Nanobody side chains at a charged site on acylphosphatase

This site on acylphosphatase from sordariomyceta poses a problem of mixed chemistry. Acidic residues on a helix lie beside loops bearing arginine and glycine, while neighboring strands present histidine, valine and lysine. A binder has to accommodate both signs of charge, exposed backbone and nonpolar surface within one footprint.

Target sequence: MAKRVYFLAHGGQVQGVGFRYFTQKRASEYGLTGWCRNTDNNKVEGEAQGDEDALKKLLKDIDEGPRSARVVKLDQEERDLVQDENDFAVRR

Starting nanobody sequence: QLQLVESGGGLVQAGGSMRLSCAASGSISDNIIGWHRQAPGKQRELVAAITPGGTYYDDSVKGRFTISRDNTKNTVYLQMNSLKVEDTAVYYCARRSNGLSPNYYWGQGTQVTVSS

Co-folded model of the target and the binder:
């Protein structure tokens, strides 16, 4: 069944390395909707919604990060489902 | 094969300070090096990490602990100030591999005991 998860990726280095594009591309490939953005304190956060197995794949990819990233920790929290969300957007 | 050896643990009174050292057998300049801790009956948790791009601190230690690196000595330090009884744990130095299939390479740990 569908689930929604908030994630927060802590760097050493997660901004300026294509992380948001990487996340958006993987989420779209897995059929997930949601959003991600850079925080003011050198992290990447977002929410993803869809199939639980697809979410697990996305969260694994986020934890590894793109080649230039240095992810030191990934926080996750379950969130309530959102209606009528149709894409995975990069936010400001 | 990278080897990590922790040292500097021991007994300290609350409010005191202690510095842990993590000596690596090889270069650490491009690595993710972290200090983790495990209190009795609890899961191991990341306390602080250092990478080429910056540092990370758990909220429970921000402002009290400082992680640093000396690349010429291949050593990572954890300076722990204003220690609390709840900081009591075995502290482990670890290298986290990045990219495909990340793995942790762990040291043997050093005990830190904070008495009131």
């Amino acid at each position: 069944m569908a689930k929604r998860v908030y994630f927060l990726a802590h760097g050493g280095q997660v901004q300026g390395v294509g992380f948001r594009y990487f996340t958006q591309k993987r989420a779209s490939e897995y059929g997930l909707t949601g959003w991600c953005r850079n925080t003011d304190n050198n992290k990447v956060e977002g929410e993803a919604q869809g199939d639980e197995d697809a979410l697990k794949k996305l969260l694994k990819d986020i934890d590894e990060g793109p080649r230039s990233a240095r992810v030191v920790k990934l926080d996750q929290e379950e969130r309530d489902l959102v209606q009528d969300e149709n894409d995975f957007a990069v936010r400001r | 094969q990278l080897q990590l050896v922790e040292s500097g643990g021991g007994l300290v009174q609350a409010g005191g300070s202690m510095r842990l050292s993590c000596a690596a057998s090889g270069s650490i300049s491009d690595n993710i090096i972290g200090w983790h801790r495990q209190a009795p009956g609890k899961q191991r948790e990341l306390v602080a990490a250092i990478t080429p791009g910056g540092t990370y601190y758990d909220d429970s230690v921000k402002g009290r602990f400082t992680i640093s690196r000396d690349n010429t000595k291949n050593t990572v330090y954890l300076q722990m100030n204003s220690l609390k009884v709840e900081d009591t744990a075995v502290y482990y130095c670890a290298r986290r591999s990045n990219g495909l299939s990340p793995n942790y390479y762990w040291g043997q740990g050093t005990q830190v005991t904070v008495s009131s």

All structures and binding outcomes here are computed predictions, not measurements. Numbering runs sequentially along each chain and follows no antibody scheme.

In the starting model, binder I32, L46, A49 and Y56 surround target V72, and binder T51 lies against target G12 and R70. Binder D30, D58 and R96 form salt bridges with target R70, K73 and D63, respectively. Every mutation is in the binder, and each trial is compared with the parent, the best design up to that point.

Trial 1, D30T+R96S+N98D, is predicted to diminish binding sharply. It removes the charges that pair with target R70 and D63, and puts an acid where binder N98 rests against R70. The variant cannot be placed reliably on the target. Lost charge pairing is a plausible cause, though no single mutation can be blamed.

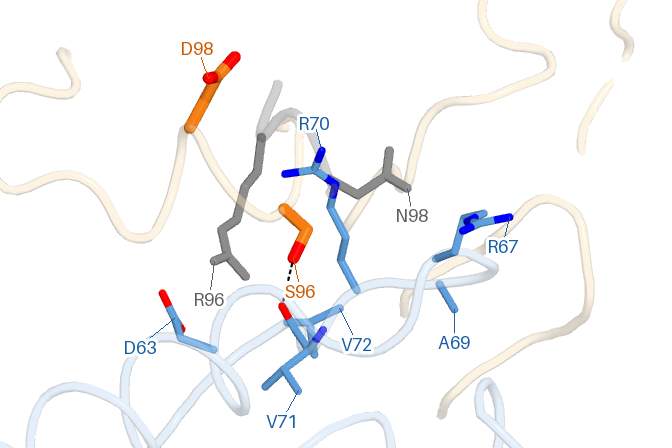
R96S+N98D, with old side chains in gray, new ones in orange, and target D63, R67 and A69 to V72 in blue. Throughout, dashed lines are the polar contacts of just the one model drawn; the text follows the consensus of the predictions, so the two can differ.

In trial 2, Y56V+S101V greatly diminishes predicted binding. The parent's Y56 ring covers target H10 and V72, whereas its S101 only grazes target E64. No dependable pose emerges, but valine is probably too short to span the surface that the ring covers.

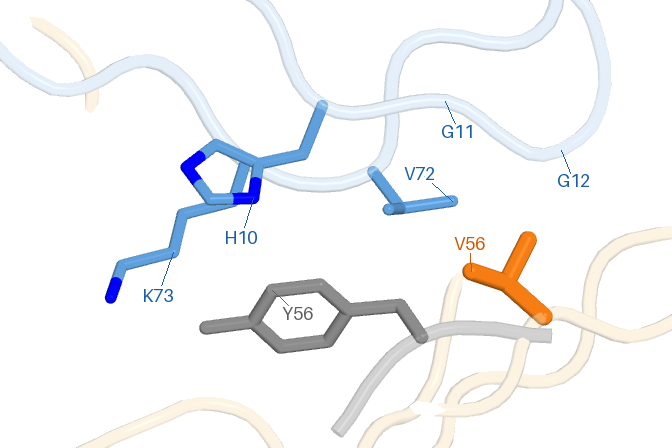
Y56V beside target H10, G11, G12, V72 and K73.

Trial 3 tests I32W+G54S, and predicted binding falls steeply. Binder I32 fits against target R70 and V72, and binder G54 skims target G12. Both replacements add bulk close to the target, so crowding is a reasonable guess, although the variant's placement is too uncertain to show it.

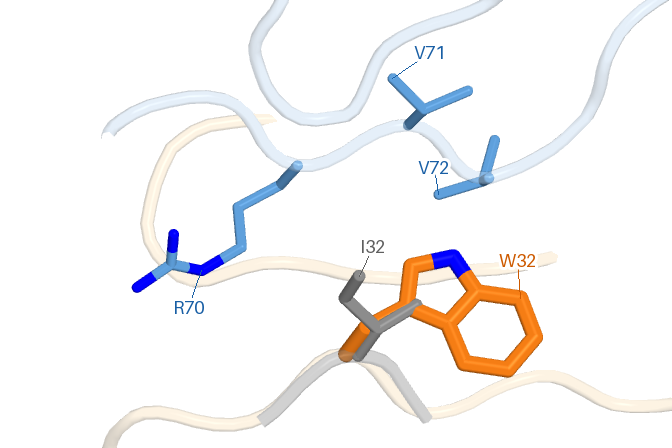
I32W, laid onto the parent's pose, with target R70, V71 and V72.

L100I, in trial 4, leaves predicted binding about the same. Leucine and isoleucine each make only glancing contact with target E64, so moving the branch point has little to act on. The starting design remains the parent.

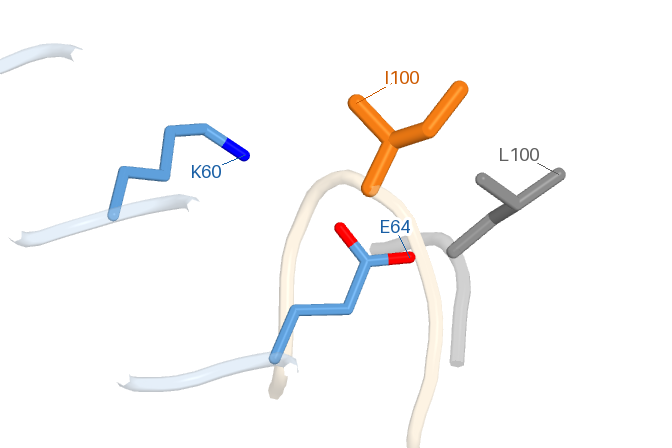
L100I with target K60 and E64.

Trial 5, Y56N+S101D, is expected to diminish binding. A small polar amide replaces the ring lying over target H10 and V72, and an acid appears near target E64. The new contacts are unresolved, but lost packing and charge repulsion could both contribute.

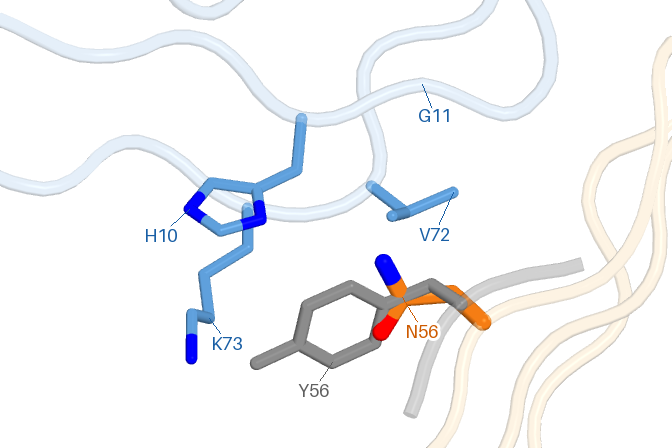
Y56N near target H10, G11, V72 and K73.

With D58Y+G99P+L100V in trial 6, modelled binding diminishes. Tyrosine cannot keep the salt bridge from binder D58 to target K73, and proline restricts the CDR3 backbone where binder G99 and L100 brush target E64. Either could matter, and there is no trustworthy pose to distinguish them.

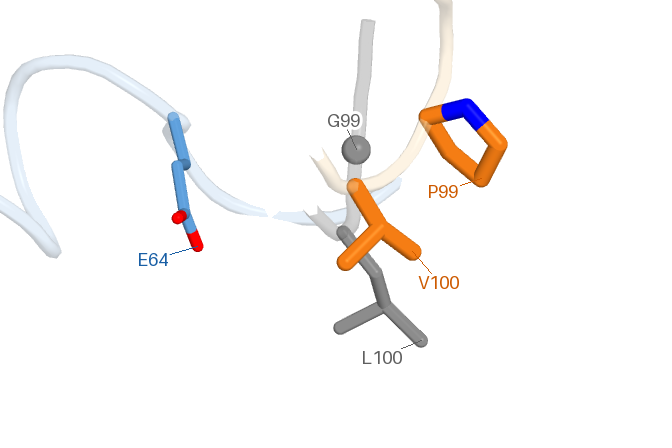
G99P+L100V next to target E64.

Trial 7 makes D30Q, with no appreciable change in predicted binding. The salt bridge to target R70 gives way to a faint contact, and binder L46 loses its contact with target K73. This suggests that the bridge contributes little, as is common for charge pairs exposed to water, and that D30T is the less likely culprit in trial 1. The parent keeps D30.

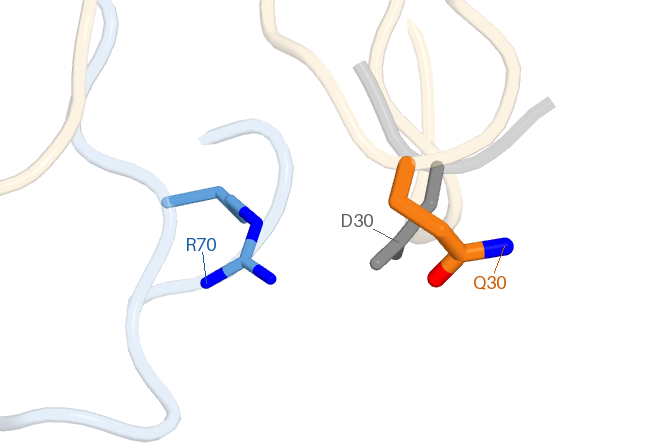
D30Q with target R70.

In trial 8, N98R is predicted to boost binding. Asparagine simply leans on target R70, whereas arginine lies along target R67 and hydrogen bonds to the backbone of G65, P66 and R67. Its long reach and multiple donors suit exposed loop carbonyls, apparently outweighing the nearby positive charge of R70. Binder G99 also gains a backbone hydrogen bond to target E64, while binder P102 loses contact with that residue. N98R is carried forward.

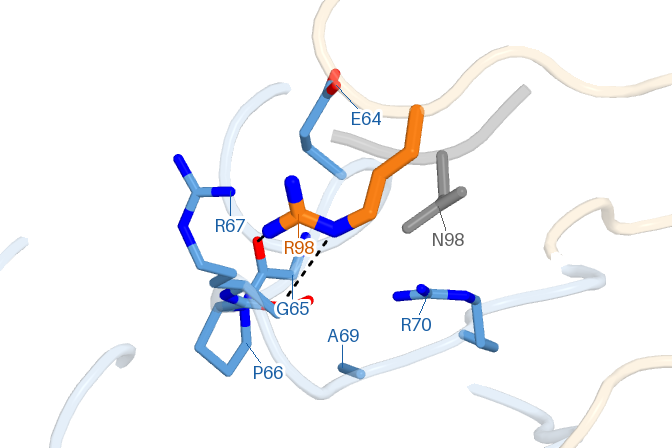
N98R among target E64 to R67, A69 and R70.

Trial 9, R98E+G99R, diminishes predicted binding. Glutamate cannot donate the hydrogen bonds that arginine makes to the target loop, and it finds no lasting contact. Binder position 99 loses its bond to target E64, and its new arginine only grazes target V72. A positive charge one position along seems to be no substitute.

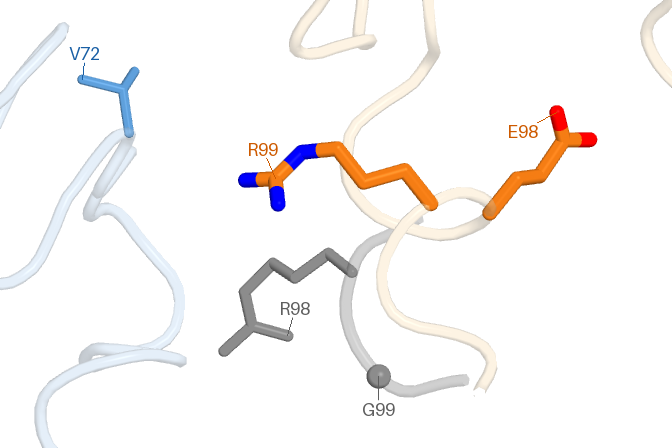
R98E+G99R with target V72, the parent laid onto the new pose.

For I32M+G53D+N103D in trial 10, the prediction is a large loss of binding. Methionine keeps contact with target V72 but trades R70 for V71. Binder D53 meets target Q13 and forms a salt bridge with R70, which binder P52 now also contacts. Meanwhile binder L46, T51 and G99 lose their respective contacts with target V72, G12 and E64. The new interactions may come at the expense of the wider fit.

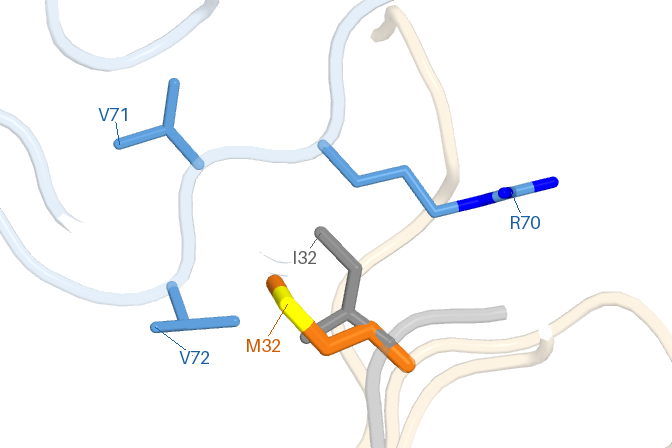
I32M against target R70, V71 and V72.

Trial 11 combines G53T+G54K+R96F and is predicted to diminish binding severely. Phenylalanine can reproduce neither the salt bridge from binder R96 to target D63 nor its hydrogen bonds to the backbone of target D63 and V71. The CDR2 glycines beside target G12 also acquire side chains. With no reliable placement, these effects cannot be separated.

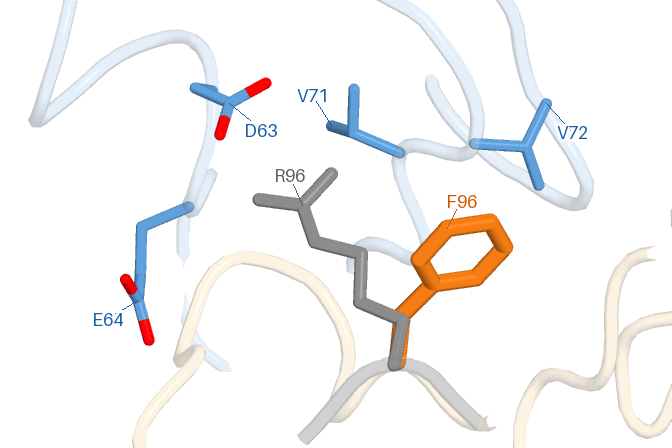
R96F, laid onto the parent's pose, with target D63, E64, V71 and V72.

G53P+R98G, in trial 12, strongly diminishes computed binding. Proline turns a marginal contact into packing against target Q13 and R70, but glycine at binder position 98 gives up the entire hold on target G65 to R67. That loss probably outweighs anything proline adds, though proline may also strain CDR2.

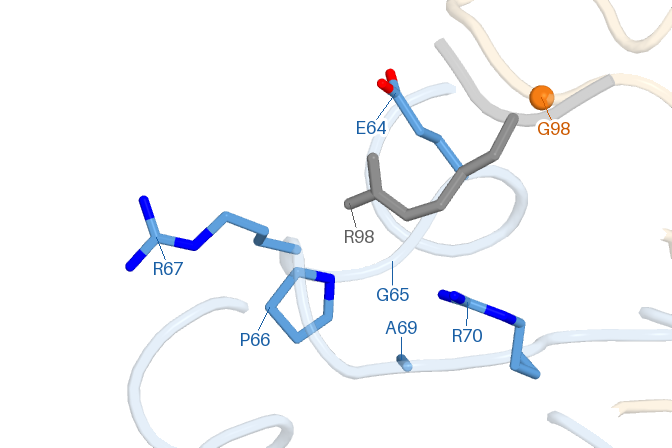
R98G beside target E64 to R67, A69 and R70.

Trial 13 introduces P52R+R96K, which boosts predicted binding. Lysine keeps the salt bridge to target D63 and the bonds to the D63 and V71 backbone, while giving up arginine's packing against D63. At binder position 52, a slight contact with target R70 becomes a close approach of like charges. These contacts do not explain the gain. Both mutations pass into the new parent.

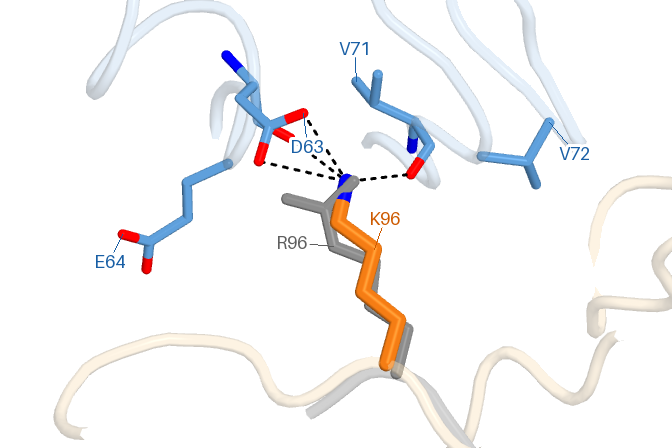
R96K with target D63, E64, V71 and V72.

In trial 14, G54T+K96W is expected to diminish binding greatly. The nanobody adopts a different pose, with its T54 against target R70 and its W96 hydrogen bonded to the backbone of target V72. The lysine's links to target D63 and V71 are gone, consistent with a positive donor here helping to set the orientation.

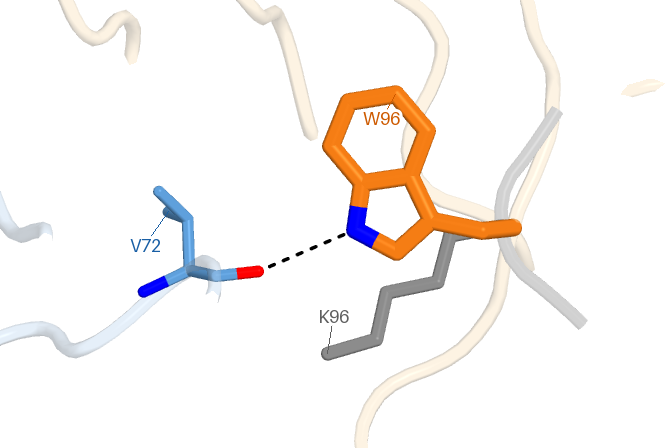
K96W with target V72, the parent laid onto the new pose.

Trial 15, R52K+S97Q+N103K, brings a predicted boost in binding. Binder K103 forms a salt bridge with target D63, which asparagine hardly reaches. Binder K52 makes no persistent contact, so the like-charge encounter with target R70 disappears, and position 97 stays out of contact. Elsewhere, binder L46 gains contact with target K73 and binder G99 loses its bond to target E64. Better charge matching is a likely explanation, and the mutations are carried forward together.

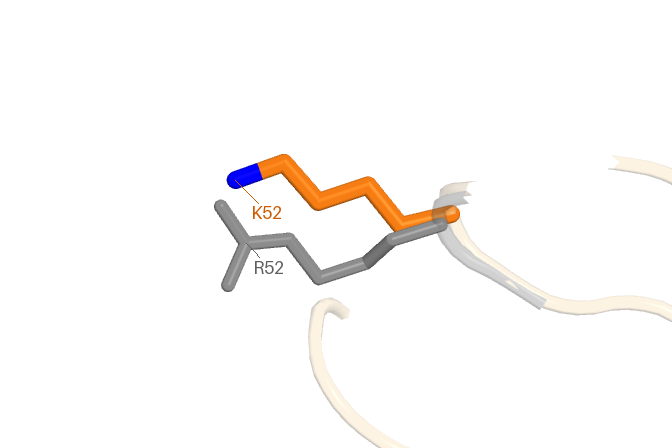
R52K, with no target residue close enough to be drawn.

With I32V+R98S+L100S, trial 16 diminishes modelled binding. In this parent, R98 forms a salt bridge with target E64, bonds to the backbone of E64 to P66, and lies against E64 and R67. Serine offers only a hydrogen bond to E64, although binder G99 regains its own. Binder V32 still contacts target R70 and V72, and position 100 stays free, so the lost arginine is the likeliest cause.

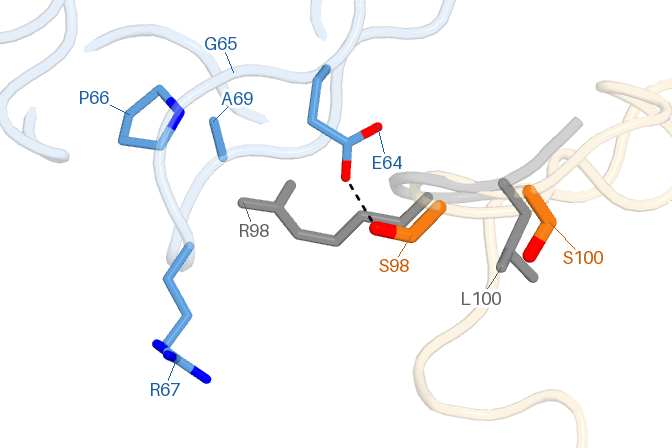
R98S+L100S near target E64 to R67 and A69.

Trial 17 tests T51N+Y56Q, and predicted binding drops heavily. In the parent, T51 sits against target G12 and R70, and Y56 against target H10 and V72. Polar amides probably cover these surfaces less well than threonine's methyl group and tyrosine's ring, but the variant has no credible pose to confirm it.

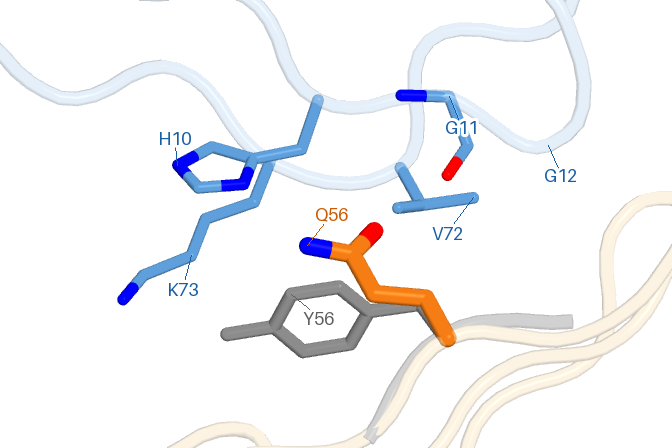
Y56Q, laid onto the parent's pose, with target H10 to G12, V72 and K73.

G54N+R98W, in trial 18, is predicted to diminish binding. Tryptophan lies against target E64, P66 and R67 and still bonds to the G65 and P66 backbone, but it cannot form arginine's salt bridge with E64. Binder N54 settles against target G12 and binder G99 bonds to E64, while binder T51 loses target R70. The missing charge or the shift in CDR2 may account for the result.

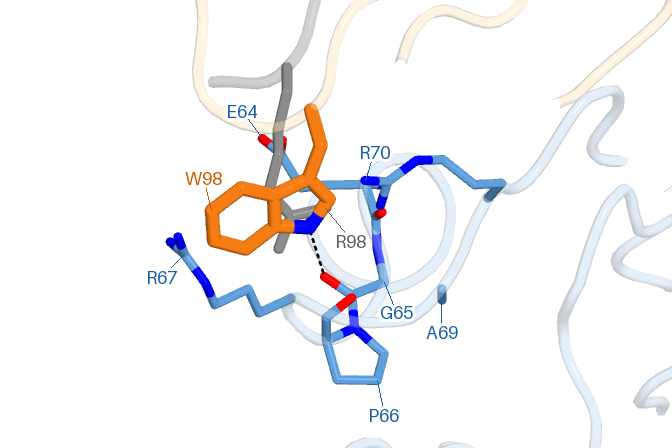
R98W among target E64 to R67, A69 and R70.

The best design overall comes from trial 15 and differs from the start by P52K+R96K+S97Q+N98R+N103K. It is predicted to bind far better than the start, with moderate confidence in the modelled interface.

Final sequence: QLQLVESGGGLVQAGGSMRLSCAASGSISDNIIGWHRQAPGKQRELVAAITKGGTYYDDSVKGRFTISRDNTKNTVYLQMNSLKVEDTAVYYCARKQRGLSPKYYWGQGTQVTVSS

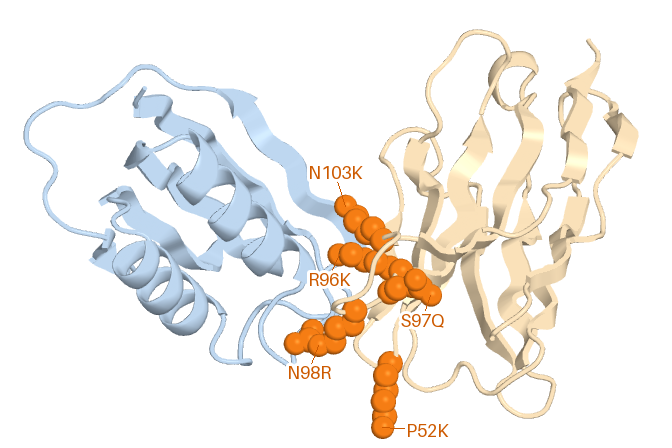
The whole final complex, with the target in pale blue, the binder in pale orange and side chains that differ from the start as orange spheres.

The predictions favor long, positive hydrogen bond donors in CDR3, facing the target's acidic helix and adjoining backbone. Binder R98 has the clearest support, since its gain appears as a single mutation, and in the final model it engages both target E64 and the loop beyond. Binder position 96 suits lysine or arginine, linking target D63 with the V71 backbone. Binder K103 also pairs with D63, although neither lysine is tested alone.

Around target V72, the favored designs keep binder I32, L46, A49 and the aromatic Y56, with T51 against target G12 and R70. They also keep glycine at binder positions 53 and 54, where every replacement belongs to a poorer variant, always alongside other mutations. Binder positions 30 and 100 tolerate the modest changes tried alone.

The predictions argue against short or acidic residues at binder position 98, uncharged ones at 96, and removal of the ring at 56. Extra contact with target R70 is a poor guide to predicted binding, especially when it comes with a weaker hold on target D63, E64 and the neighboring backbone.